Designing a minibinder against a DUF1934 protein

The target is a DUF1934 domain-containing protein from Ammoniphilus, possibly just one domain of it. Its site consists mostly of strands and loops, against which a 77-residue minibinder sets its own strands and a loop.

Target sequence: MKQVKINIQTNMRQQGQSLEQICQGKFFARAEGWNLVYQEDLGDNQKVSTTVKLQNGMATITRTGAVRMRQEFKPGQTTKGNYQSPYGLMQMETKTDEIRWEDRQFFLSYRLKLNGDDMGRYEVTMEMEDYDEYSRKS

Starting binder: MEKEILEVFLEQLRELIERGEFLIDKNGKPFVQLQMAKNGVAYVLQVFEKDGKIYIELAEIKPPLYPKKIVEIILEA

All structures and binding effects described here are computed, not observed. Each step makes one or more swaps in the working design, the best binder so far, and is judged against it.

Step 1. What does A59→D do in the binder's fourth strand? Prediction: it impairs binding. The alanine rests against target Y87, whereas the aspartate variant yields no reliable pose. A charge may be hard to desolvate beside that ring. A59 stays.

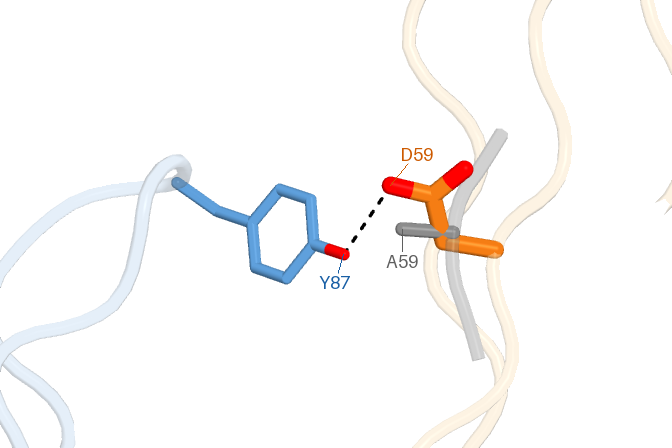
A59→D beside target Y87, with the old side chain gray, the new one orange and target residues blue. In every panel, a dashed line is a polar contact in that particular model; the description keeps to bonds found in a majority of the models.

Step 2. How does K68→R fare in the fifth strand? Prediction: essentially no change. The lysine only grazes target Y87, and the arginine, also positive, makes no lasting contact. K68 stays.

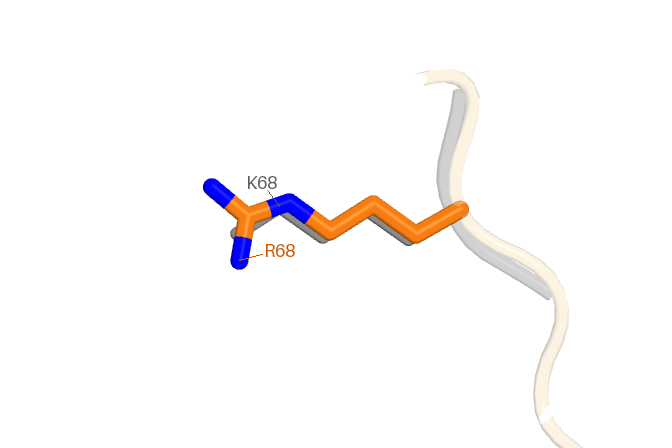
K68→R, with no target residue near enough to draw.

Step 3. What follows from the loop swap K62→L? Prediction: a gain. The lysine has no stable partner, but leucine packs against target M12 and Q15, plausibly supplying a hydrophobic anchor. The pose also shifts: binder I61 gains target Y87, P63 trades target M12 and Y122 for Y83 and L114, and P64 leaves target L19. L62 joins the working design.

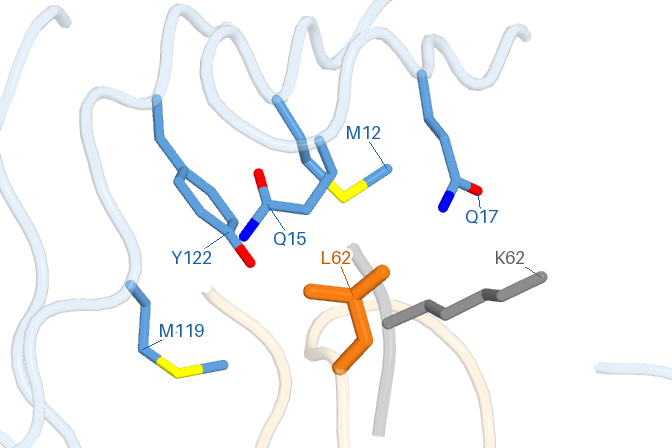
K62→L among target M12, Q15, Q17, M119 and Y122.

Step 4. What about A59→V? Prediction: binding is about level. Valine keeps alanine's nonpolar contact with target Y87, though binder V44 and I61 lose theirs. The extra bulk seems tolerated without adding anything, and A59 remains.

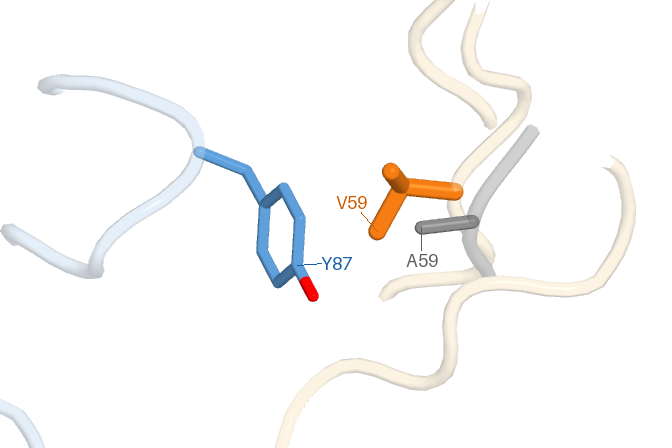
A59→V next to target Y87.

Step 5. How does Q35→V/A42→P/P64→R, spanning two strands and a loop, turn out? Prediction: a large loss. Beforehand, Q35 hydrogen-bonds to target N115, A42 touches target M119, and P64 meets target T10 and R63. Afterwards, no pose is dependable. Valine lacks glutamine's amide and proline can disrupt a strand, but the blame cannot be assigned. None is kept.

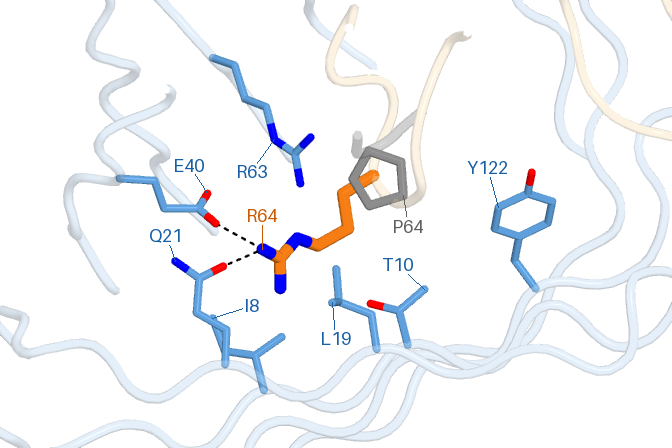
P64→R with target residues including T10, L19, E40 and R63.

Step 6. Where does A59→Q lead? Prediction: the modelled interface deteriorates. Glutamine still packs on target Y87, while binder V44 and I61 lose that ring. Valine causes the same losses without penalty, so they cannot be the whole explanation. Taken together, the three swaps suggest a preference for small, nonpolar side chains. A59 stays.

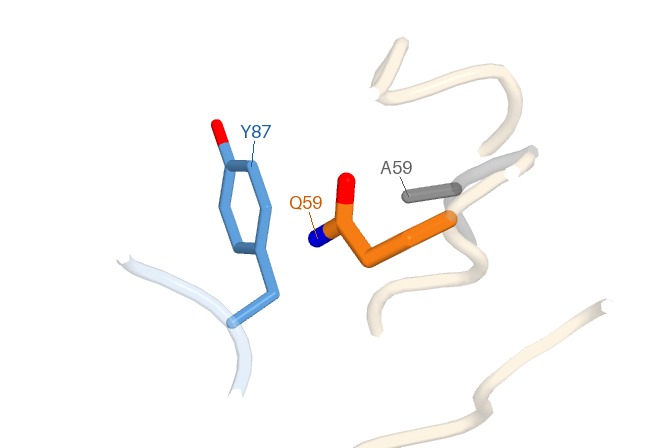
A59→Q alongside target Y87.

Step 7. What does L65→R do in the binder's loop? Prediction: it improves binding. Leucine's packing on target L19 gives way to a hydrogen bond from arginine to target Q17. A long side chain with a polar tip seems to suit this mixed patch. R65 is carried forward.

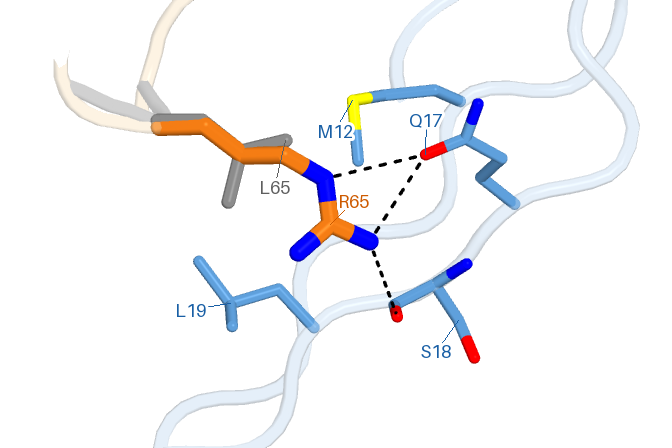
L65→R near target M12, Q17, S18 and L19.

Step 8. What comes of three strand swaps, Q33→D/A42→L/Y55→H? Prediction: the modelled interface improves. Binder A42 reaches only target M119, while leucine also reaches M90 and L114. Position 33 gives up fleeting contact with target Y87 and G88, and position 55 has no steady contact either way. Elsewhere, binder E57 gains a hydrogen bond to target Y87 and P67 meets target S85, while Q35 loses packing on target N115 and P64 its backbone bond to target R63. Filling a hydrophobic patch is a plausible cause, but leucine is not tested alone. All three are kept.

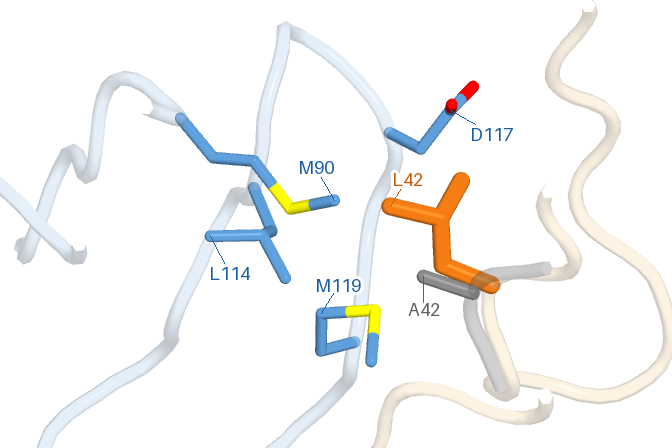
A42→L among target M90, L114, D117 and M119.

Step 9. How does V41→L/P64→Y/Y66→D, in the third strand and the loop, fare? Prediction: binding is severely impaired. In the working design, V41 skims target Q15 and M119, P64 touches target T10, and Y66 lies against target L42, Q46, A66, V67 and P86. The variant has no trustworthy pose. Replacing that ring with a charge could be costly, though the other swaps may contribute. All are dropped.

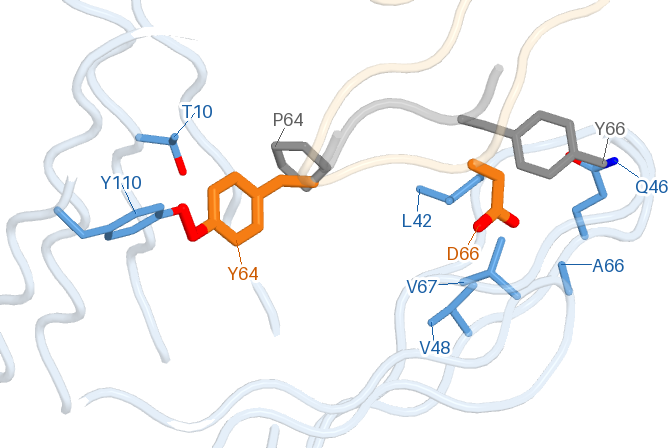
Y66→D and P64→Y with target residues including T10, L42, Q46, A66 and V67.

Step 10. What happens with the loop swaps G40→D/P63→E/R65→M? Prediction: a steep loss. The backbones of G40 and P63 hydrogen-bond to target Q15 and Y122, respectively, and P63 packs on target Y83 and L114. R65 bonds to target Q17 and the backbone of S18. No credible pose survives the swaps, perhaps because glycine and proline set the loops' shapes, though no swap is isolated. The working design stands.

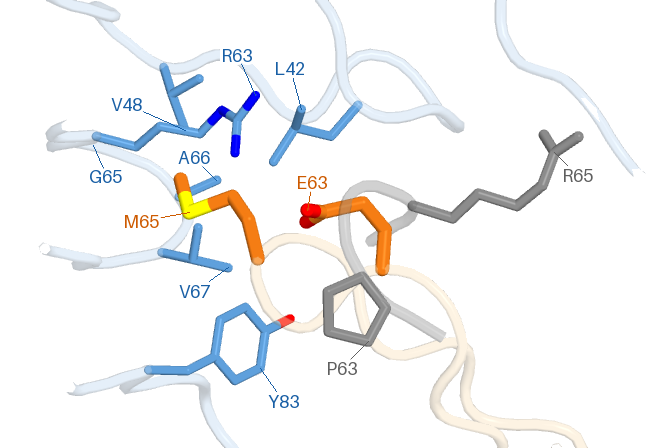
R65→M and P63→E, with the variant laid onto the earlier pose, near target L42, R63, V67 and Y83.

Step 11. What is the effect of V44→Q/L62→H/Y66→L, in the third strand and the loop? Prediction: the modelled interface deteriorates sharply. V44 lightly touches target Y87 and M90, L62 covers target M12 and Q15, and Y66 fills its broad patch. The variant cannot be placed with confidence. Two nonpolar side chains turn polar and a ring disappears, any of which might matter. None is retained.

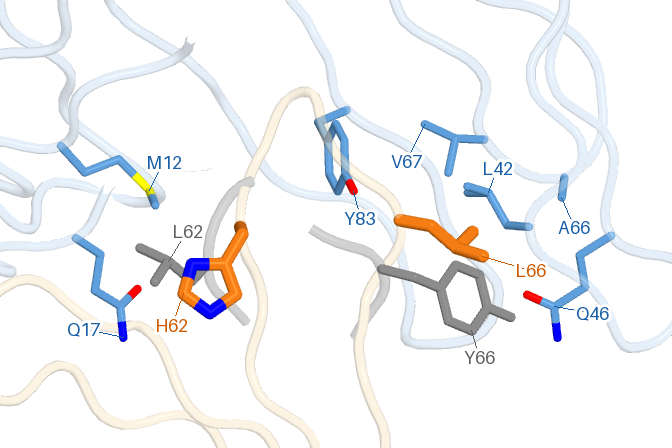
Y66→L and L62→H with target residues including M12, L42, A66 and V67.

Step 12. What does the loop swap N39→D do? Prediction: no appreciable difference. Both side chains merely brush target Q14 and Q15, so the added charge probably has little to act on. N39 stays.

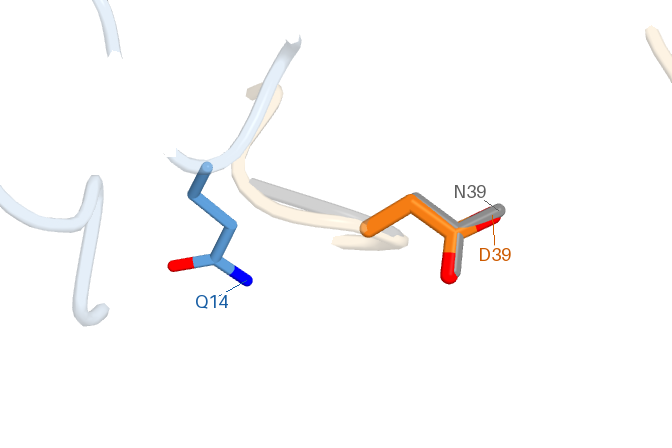
N39→D near target Q14.

Step 13. And Y66→H on its own? Prediction: a loss. Histidine still packs on target L42 and A66 and now hydrogen-bonds to target Q46. However, it loses tyrosine's packing on target Q46, V67 and P86, and the backbone-to-backbone bond with target L42. Binder P67 picks up target V67, but E57 loses its bond to target Y87. The larger ring appears to cover this largely nonpolar patch better. Y66 stays.

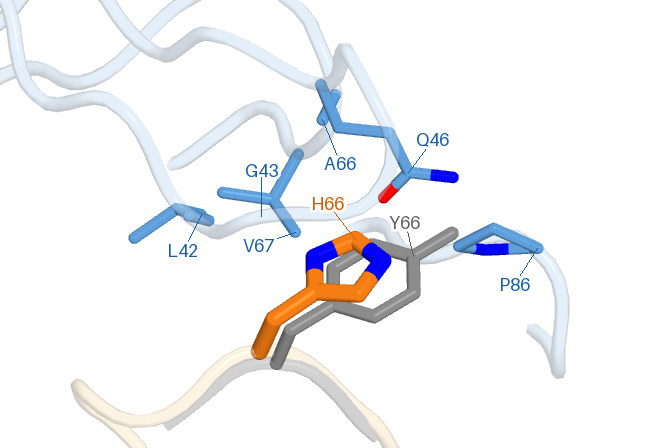
Y66→H among target L42, G43, Q46, A66, V67 and P86.

Step 14. How does F22→V fare in another binder loop? Prediction: binding is much the same. Neither residue has a persistent target contact, which probably explains the indifference. F22 remains.

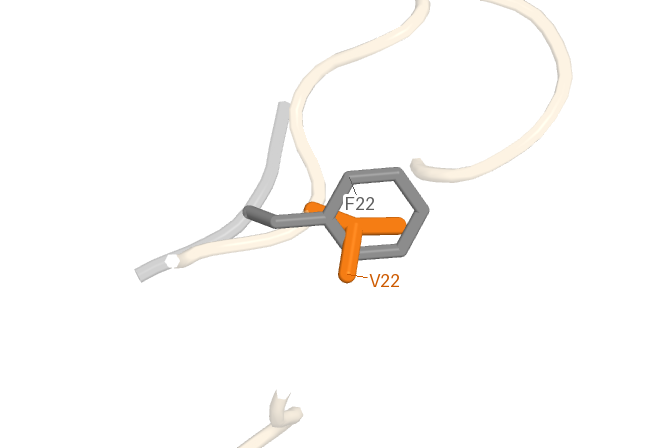
F22→V, with no target residue within drawing range.

Step 15. What follows from the strand swaps Q35→D/V44→Q/E57→Q? Prediction: a large loss. Q35 hydrogen-bonds to target N115, whereas aspartate sits close to target D117, another negative charge. Position 57 trades its hydrogen bond to target Y87 for a glancing touch. Q44 gains a bond to that residue's backbone, and binder L42 gains target D117, evidently without compensating. Repulsion is a plausible but untested contributor. The swaps are discarded.

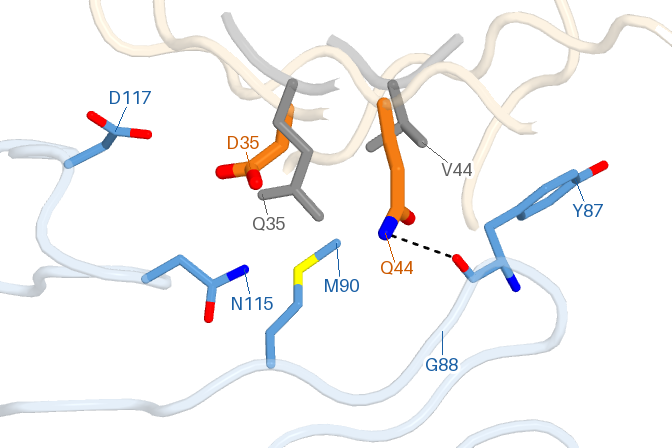
V44→Q and Q35→D with target Y87, G88, M90, N115 and D117.

Step 16. What does M36→Y/N39→D/E57→R, in two strands and a loop, bring? Prediction: a gain. Where glutamate hydrogen-bonds to target Y87, arginine packs on it and bonds to the backbone of target P86. Position 36 has no steady contact either way, and position 39 still only brushes target Q14 and Q15. Binder Q35 regains packing on target N115, while P67 loses target S85. Since N39→D alone is neutral, arginine is an attractive explanation, but Y36 cannot be excluded. All three are kept.

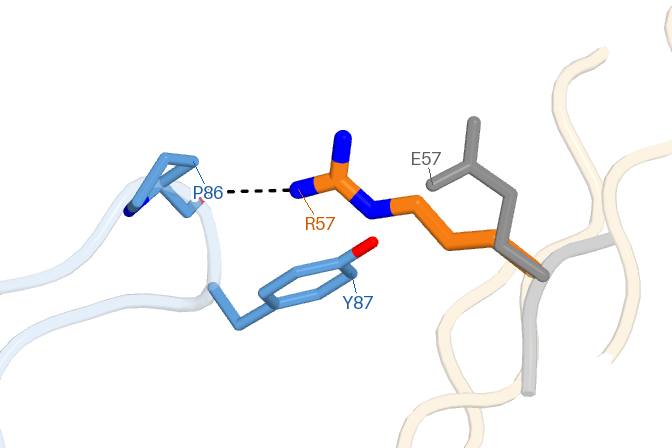
E57→R beside target P86 and Y87.

This last design is the best overall, with a confidently modelled interface and predicted binding far better than the start's. It carries Q33→D/M36→Y/N39→D/A42→L/Y55→H/E57→R/K62→L/L65→R.

Final binder: MEKEILEVFLEQLRELIERGEFLIDKNGKPFVDLQYAKDGVLYVLQVFEKDGKIHIRLAEILPPRYPKKIVEIILEA

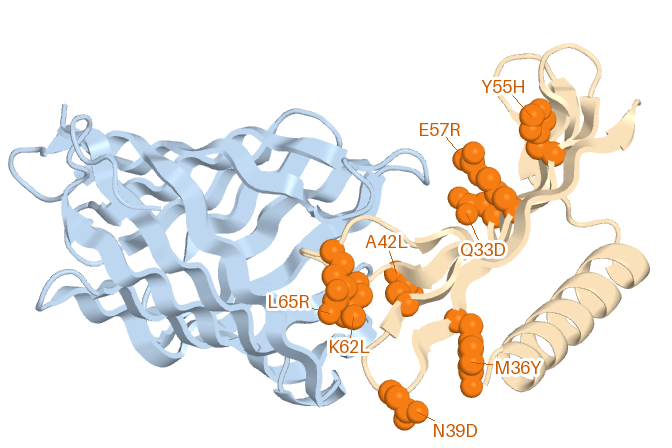
The final complex, with the target pale blue, the binder pale orange and side chains that differ from the start as orange spheres.

What does this target want from a binder? The predictions favor surrounding target Y87 with binder V44, Q46, R57, I61, P67 and a small, nonpolar residue at 59. They favor leucine at binder 62 against target M12 and Q15, arginine at 65 reaching target Q17, and tyrosine at 66 across target L42, A66, V67 and P86. Evidence from combined swaps is less direct, but supports leucine at binder 42 on target M90, L114 and M119, glutamine at 35 bonding to target N115, and keeping binder G40, P63 and P64.

The predictions argue against aspartate or glutamine at binder 59 and against shrinking Y66. More tentatively, they warn against a negative charge at binder 35, close to target D117, and glutamine at 44.